Researcher: The target is the insertion element IS150 protein InsJ-like helix-turn-helix domain-containing protein from Bacillota.

Target sequence: MKINRSALVQLAETRNWSIPELAKRLGVNYSYLYRIIQGEKQGGAKLWSGIYSLCKQEGLSIEDYIHMEDR

Starting antibody Fv, numbered sequentially along each chain: VH: EVQLVQSGAEVKKPGSSVKVSCKASGGTFRKYVTSWVRQAPGQGLEWMGGIIVINGKTNYAQKFQGRVTITADESTSTAYMELSSLRSEDTAVYYCARASVFFFDFLESWGQGTLVTVSS VL: NFMLTQPHSVSESPGKTVTISCTRSSGSIDDMIMYWYQQRPGSAPTTVIYRDDARASGVPDRFSGSIDSSSNSASLTISGLKTEDEADYYCQSLDTSINSFVFGGGTKLTVL

In silico complex, binder last:
Amino acid sequence: MKINRSALVQLAETRNWSIPELAKRLGVNYSYLYRIIQGEKQGGAKLWSGIYSLCKQEGLSIEDYIHMEDR
Amino acid sequence: EVQLVQSGAEVKKPGSSVKVSCKASGGTFRKYVTSWVRQAPGQGLEWMGGIIVINGKTNYAQKFQGRVTITADESTSTAYMELSSLRSEDTAVYYCARASVFFFDFLESWGQGTLVTVSS
Amino acid sequence: NFMLTQPHSVSESPGKTVTISCTRSSGSIDDMIMYWYQQRPGSAPTTVIYRDDARASGVPDRFSGSIDSSSNSASLTISGLKTEDEADYYCQSLDTSINSFVFGGGTKLTVL
């Protein structure tokens, strides 16, 4: 699975959230999220779980934020 | 290109208040965070607080909680910092600095500074 | 809450290399994003390094930033020192537990 980083940034910009605020809502560390957004790290299961919870809470489609590895 | 222009130097008596202004040109003022940082003579930089312009949310450093008030006026693209109950130890250069809301930890632009002198 | 500790002063000759450290007092340096500012006398600070190791626009490539997890510190390294590099240098990060900016105490660089 692959995180759609640009969609996460666009969501935060639309909601006027900072990176620390987005990290809080995703349940992840601020610097960890920062480095994922900058392309320095890959997202893991904790981030995927956070994205799922945020999408459920905000009425968003998780498929806009996570690209499933296909066949 | 963003320019931050601050109000002129002030001389104040102990116990009074000072209000420093920071006018932004360039960019959309409401999309930014304005932070205030001070520097006493011969000392380092000290963050005082900041305001998210679009929603008016403020954060103050614990040291200044109760004495500092930060506001913003979108119609004039101007942020303000007011420090009350002034003491001689408040003599410093006061800077405004600007960040985007998303990358608010990056102080990308700085004003020229405003010297506030608190005479004993 | 944490502090960022810098040496009060460093000095080195033109053409040499200097490293200015910035050590986190508690918690891990890997849990923060580091910025570096240069302040010449009488001037506002200007950014030299953002996001740990990225040079700001117009900053020469002889300036570099790095993070060392083992010493729990960040470093600003200036190679090929020039007299115009003589300034005060500050590290800065965000303490997300209190949404507060934390500056290091500053380092006066003298180029002899």

Modeller: Every structure and effect here is a computed prediction, untested by experiment.

Researcher: The first step pairs heavy-chain F103Y with light-chain M32L. F103, in CDR-H3, rests against target I19 and Y34, while M32, in CDR-L1, has a backbone hydrogen bond with target R35. Beneficial, detrimental or neutral?

Modeller: Predicted beneficial, so this becomes the current lead. Both positions keep their contacts, and Y103 adds a backbone hydrogen bond with target Y30. Heavy-chain D105 switches its hydrogen bond from target Y30 to Y34. Neither substitution can take the credit alone.

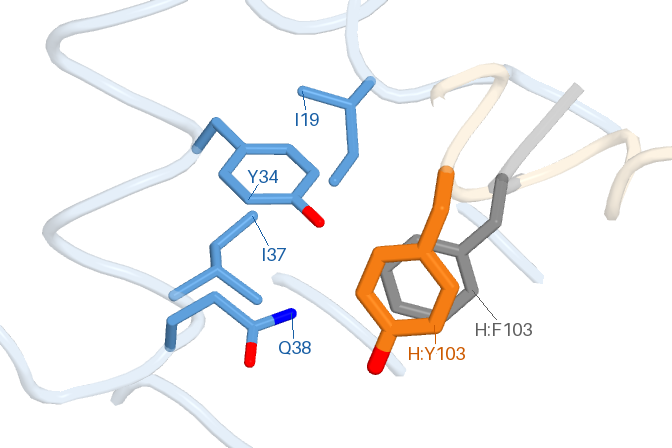
Heavy-chain F103Y is shown with the old side chain gray, the new one orange, and target I19, Y34, I37 and Q38 blue. Dashes in these pictures mark polar contacts in a single prediction; a bond that most other predictions lack is treated as absent in the text.

Researcher: Light-chain L32 bonds to target R35, and its neighbour I33 lies against target S31, Y34 and R35. How do L32H and I33W affect binding strength?

Modeller: Predicted strength falls sharply. No reliable bound arrangement emerges, so the new contacts are unknown. Tryptophan may be too bulky against this target helix, though the histidine could contribute.

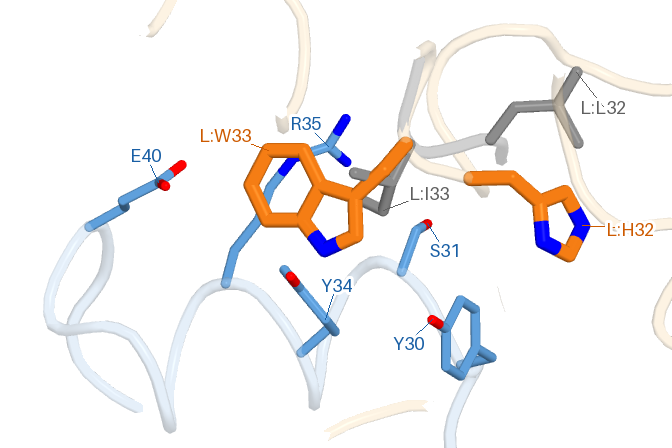
Light-chain I33W and L32H are overlaid on the earlier design's pose, with target Y30, S31, Y34, R35 and E40.

Researcher: Take heavy-chain I54L with light-chain L32S. I54, in CDR-H2, grazes target N16, and L32 has its bond to target R35. Gain, loss or neutral?

Modeller: A predicted loss. L54 settles against N16 and S32 keeps the backbone bond, but CDR-H3 loses contacts with target S18, P20 and Y30. Those indirect losses may outweigh the closer fit at N16.

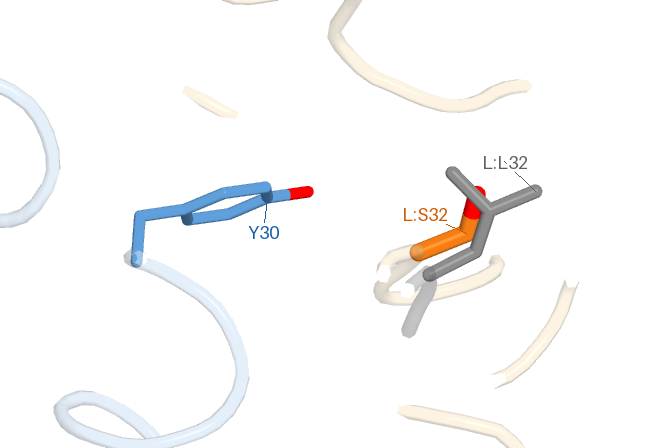
Light-chain L32S is shown with target Y30.

Researcher: Which label suits heavy-chain T34I plus Y103L? T34, in CDR-H1, has no consistent target contact, whereas Y103 meets target I19, Y34 and Y30.

Modeller: Strongly detrimental in the prediction, with no dependable placement on the target. Leucine may be a poor replacement for a ring beside Y34, or I34 may disturb the antibody's own packing.

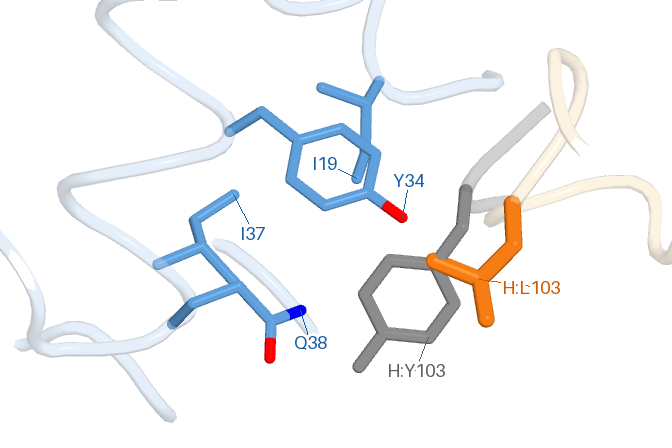
Heavy-chain Y103L is shown with target I19, Y34, I37 and Q38.

Researcher: Suppose that same tyrosine grows instead, as heavy-chain Y103W, while F104S removes a neighbouring ring that rests on target P20. What happens to binding strength?

Modeller: It is predicted to increase, and both substitutions enter the current lead. W103 lies against target Y34 and I37, while S104 only brushes S18 and P20. Heavy-chain V101 and F102 gain packing with target N16 and L22, respectively. A smaller residue at 104 may let the loop settle, but the two effects are not separated.

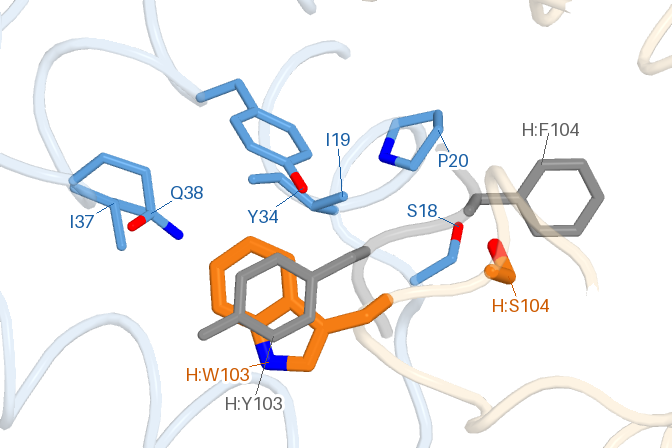
Heavy-chain Y103W and F104S are shown with target S18, I19, P20, Y34, I37 and Q38.

Researcher: Heavy-chain V101 now touches target N16, and F102 covers target V9, A12, S18, I19 and L22, with a backbone-to-backbone hydrogen bond to I19. Is V101P with F102L a gain, a loss or neutral?

Modeller: A computed loss. P101 leaves N16 and just skims S18. L102 touches target E13 and I19 and retains the backbone bond. Proline may restrict the loop unfavourably, though this pair alone cannot establish that.

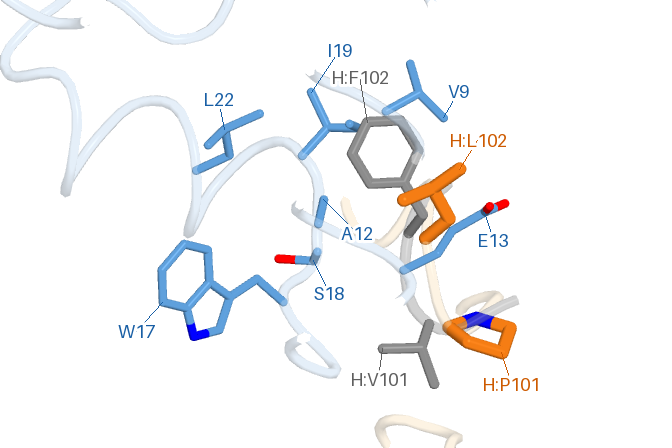
Heavy-chain F102L and V101P are shown with target V9, A12, E13, W17, S18, I19 and L22.

Researcher: Now heavy-chain F102L, at that same patch, comes with light-chain A54K in CDR-L2, where alanine makes no lasting contact. Beneficial, detrimental or neutral?

Modeller: Predicted beneficial, and both are carried forward. L102 again meets target E13 and I19, while K54 just reaches target E40, whose negative charge may attract it. Heavy-chain D105, which had returned to target Y30, bonds to Y34 again. Since leucine is acceptable here, proline looks the likelier problem in the previous step.

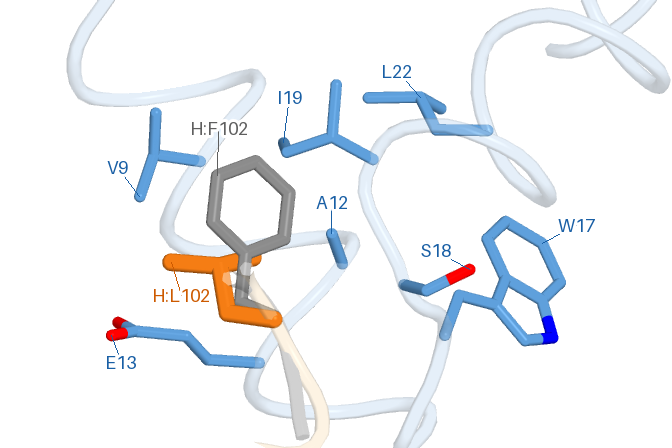
Heavy-chain F102L is shown with target V9, A12, E13, W17, S18, I19 and L22.

Researcher: In CDR-L3, light-chain S93 hydrogen-bonds to target Y30 and L94 leans on target P20. What is the impact of S93L with L94F?

Modeller: Modelled binding strength drops steeply. Neither new residue holds a target contact, and heavy-chain D105 trades target Y34 for Y30. Leucine cannot supply serine's hydroxyl, and the larger side chains probably fit poorly.

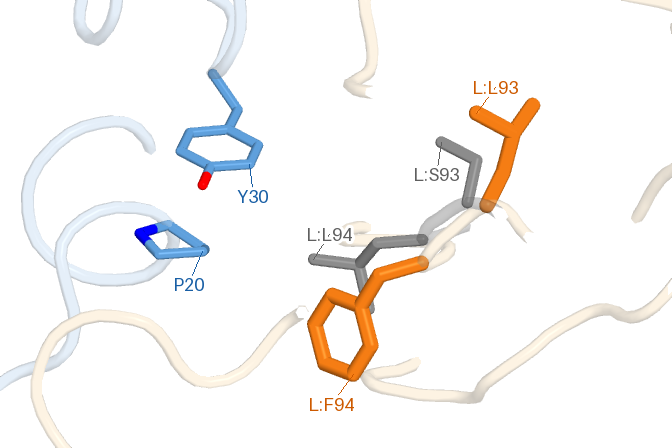
Light-chain L94F and S93L are shown with target P20 and Y30.

Researcher: Consider heavy-chain W103M with light-chain L32V. W103 currently contacts target I19 and Y34, and L32 has the backbone bond to target R35. Gain, loss or neutral?

Modeller: About neutral in the prediction, so the current lead stays. M103 keeps only Y34, and V32 exchanges the R35 bond for packing against target Y30. Flexible methionine may cover enough of Y34 to replace a ring, or the substitutions may offset each other.

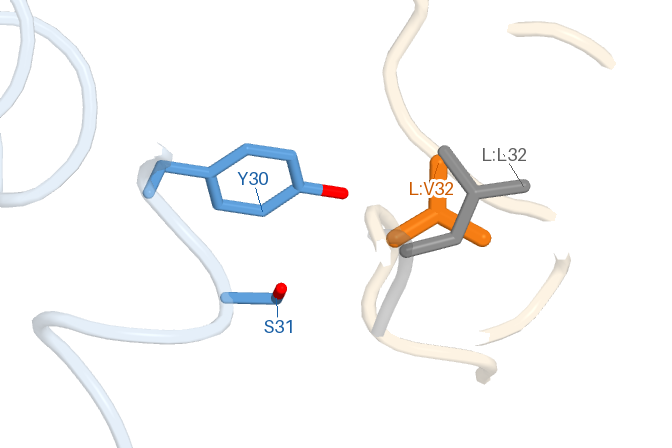
Light-chain L32V is shown with target Y30 and S31.

Researcher: How would you label heavy-chain I54W plus L102V? I54 brushes target N16, and L102 sits against target E13 and I19.

Modeller: Predicted roughly neutral, and neither is kept. W54 makes fuller contact with N16. V102 adds target A12 while preserving the other contacts, including the I19 backbone bond. That bond needs no particular side chain, which may explain the tolerance.

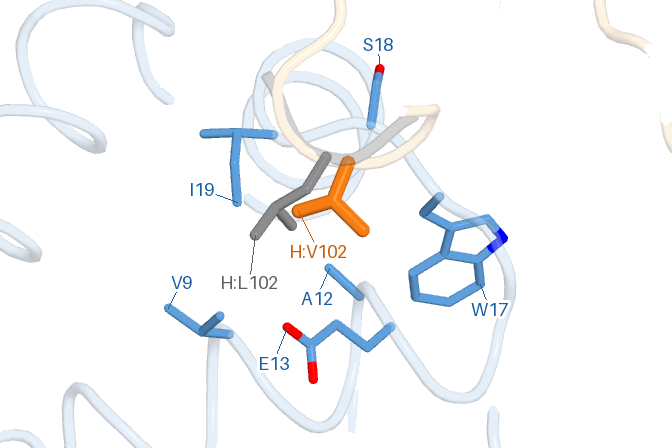
Heavy-chain L102V is shown with target V9, A12, E13, W17, S18 and I19.

Researcher: Heavy-chain D105 both touches and hydrogen-bonds to target Y34. What does D105K alone do to binding strength?

Modeller: Predicted strength decreases greatly, and no trustworthy complex emerges. Aspartate is short and readily accepts a hydrogen bond from a tyrosine hydroxyl. Lysine is longer and oppositely charged, so it probably cannot fill that role beside target Y30 and Y34.

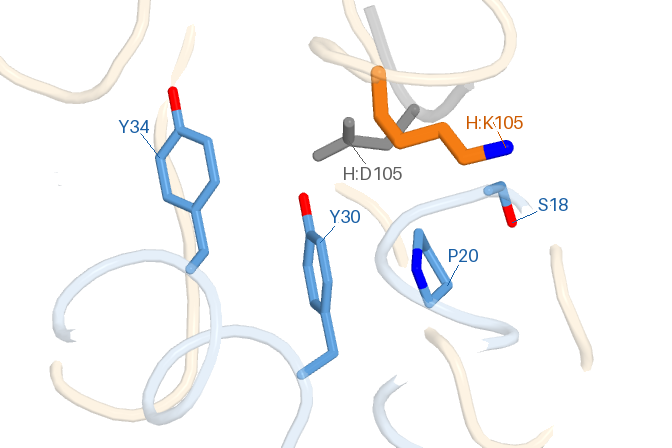
Heavy-chain D105K is shown with target S18, P20, Y30 and Y34.

Researcher: Next is heavy-chain V101P with light-chain T96V in CDR-L3. V101 rests on target N16, and T96 on target Y30. Gain, loss or neutral?

Modeller: A large predicted loss. V96 still meets Y30, but P101 only grazes target W17 and S18. Heavy-chain D105 loses target Y34, and light-chain S93 loses its bond to Y30. Both proline variants fare poorly, suggesting that it distorts CDR-H3.

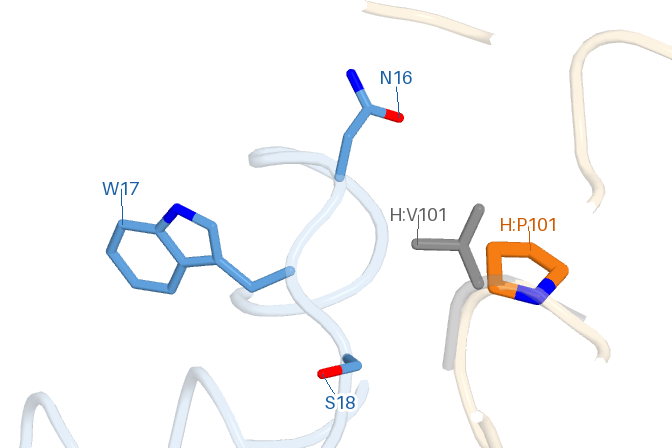
Heavy-chain V101P is shown with target N16, W17 and S18.

Researcher: Heavy-chain S104 lightly touches target S18, P20 and Y34. Light-chain I33 nestles against target Y30, S31 and Y34, with a backbone hydrogen bond to Y30. Is S104T with I33V beneficial, detrimental or neutral?

Modeller: Predicted detrimental. T104 sits more firmly against S18 and P20, while V33 keeps its three packing partners but loses the bond. Valine may underfill the site, although threonine could share the blame.

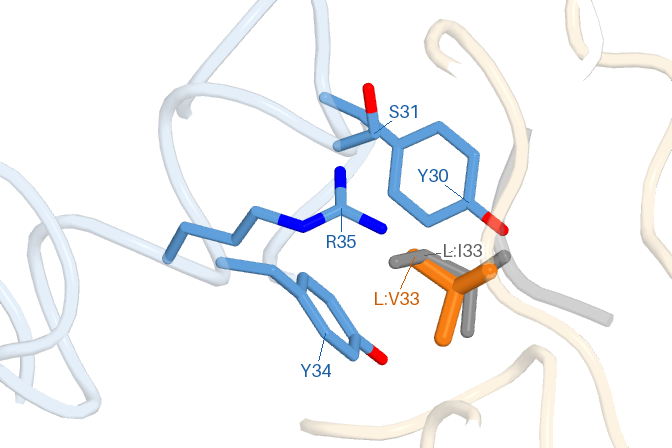
Light-chain I33V is shown with target Y30, S31, Y34 and R35.

Researcher: From those same contacts, how does binding strength respond to heavy-chain S104T with light-chain I33F?

Modeller: It is predicted to fall a long way. F33 reaches the same three target residues without the backbone bond, and T104 contacts only S18. Heavy-chain V101 and D105 lose target N16 and Y34, respectively. With S104T common to both steps, the larger drop suggests that a ring at 33 crowds the interface.

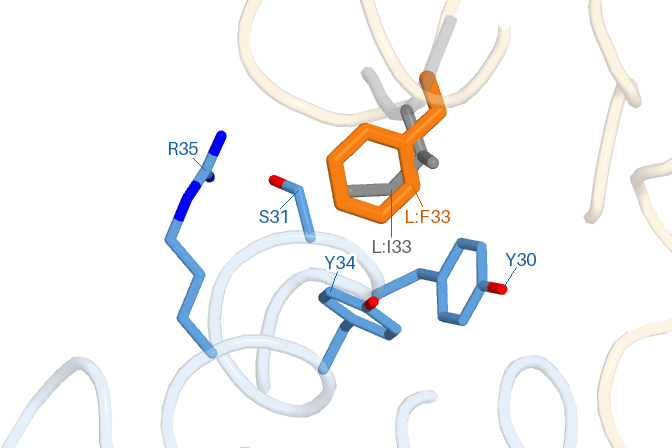
Light-chain I33F is shown with target Y30, S31, Y34 and R35.

Researcher: What about light-chain T96V alone, where threonine touches target Y30: gain, loss or neutral?

Modeller: Essentially neutral in the prediction, so threonine stays. The similarly shaped valine maintains that contact, suggesting the hydroxyl is dispensable. This also points to heavy-chain V101P as the main liability when the two are paired.

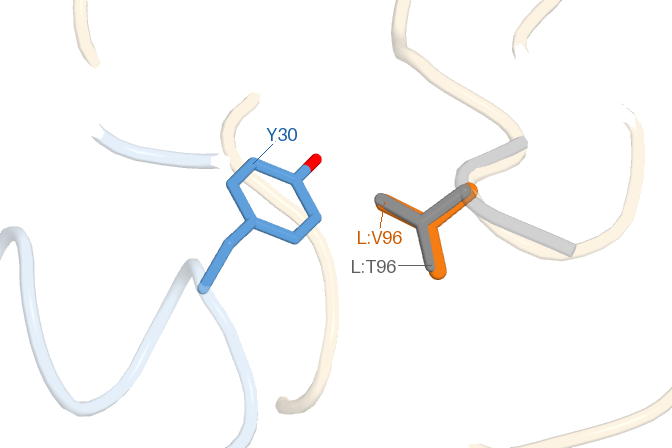
Light-chain T96V is shown with target Y30.

Researcher: Heavy-chain W103 lies against target I19 and Y34. Which label fits W103Y?

Modeller: Predicted beneficial, making this the current lead. Y103 keeps both contacts, and light-chain K54 gains a hydrogen bond to target Q38. The smaller ring may allow better seating along that helix. The earlier gain with tryptophan may therefore owe more to F104S, though the surrounding sequence differs.

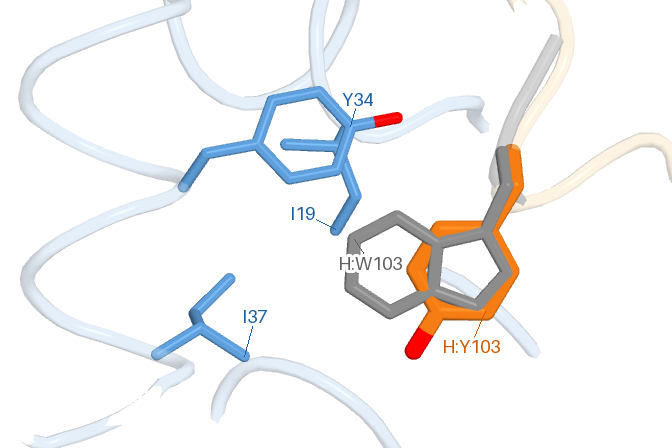
Heavy-chain W103Y is shown with target I19, Y34 and I37.

Researcher: Heavy-chain L102 contacts target E13 and I19 and bonds to the I19 backbone. What is the impact of L102M?

Modeller: Computed binding strength decreases, so leucine stays. M102 retains those interactions and adds target A12, so the local contacts do not explain the decline. The loss of the bond between light-chain K54 and target Q38 may contribute.

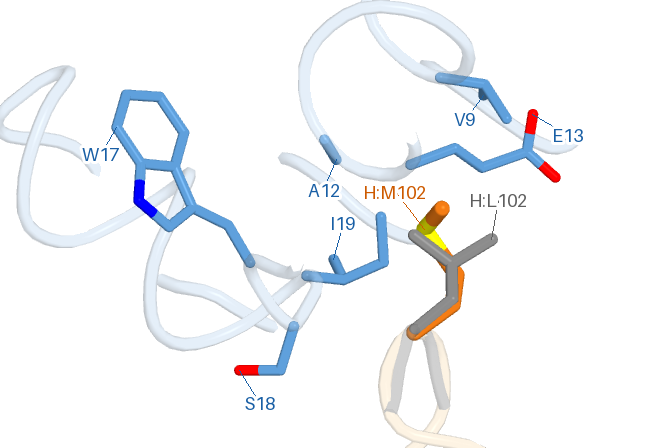
Heavy-chain L102M is shown with target V9, A12, E13, W17, S18 and I19.

Researcher: Which design ranks highest overall?

Modeller: The one from the W103Y step, predicted to be far better than the start. It carries heavy-chain F102L, F103Y and F104S, with light-chain M32L and A54K.

Its sequence: VH: EVQLVQSGAEVKKPGSSVKVSCKASGGTFRKYVTSWVRQAPGQGLEWMGGIIVINGKTNYAQKFQGRVTITADESTSTAYMELSSLRSEDTAVYYCARASVLYSDFLESWGQGTLVTVSS VL: NFMLTQPHSVSESPGKTVTISCTRSSGSIDDLIMYWYQQRPGSAPTTVIYRDDKRASGVPDRFSGSIDSSSNSASLTISGLKTEDEADYYCQSLDTSINSFVFGGGTKLTVL

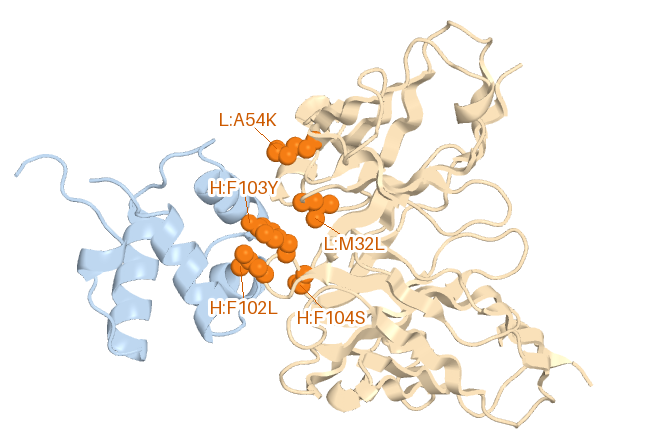
The whole final complex is shown with the target pale blue, the binder pale orange, and side chains that differ from the start as orange spheres.

Researcher: What does this target want from a binder?

Modeller: The predictions favor a close fit around target I19, Y30 and Y34. On the heavy chain, that means valine at 101 against target N16, leucine or valine at 102 with the backbone bond to target I19, and tyrosine at 103 against I19 and Y34. Small serine suits 104, and aspartate at 105 supplies a hydrogen bond to Y34.

On the light chain, they favor isoleucine at 33 against the target helix, serine at 93 bonding to target Y30, leucine at 94 on target P20, and threonine or valine at 96. Light-chain residues 30 to 32 make backbone hydrogen bonds with target S31 and R35. Complementary charges complete the site, with light-chain D52 forming a salt bridge to target R35, and K54 one to target E40 alongside its bond to Q38.

The predictions argue against lysine at heavy-chain 105 and methionine at 102. On the less direct evidence of paired substitutions, they also disfavor proline at heavy-chain 101, leucine at 103, aromatic rings at light-chain 33, and added bulk at light-chain 93 and 94.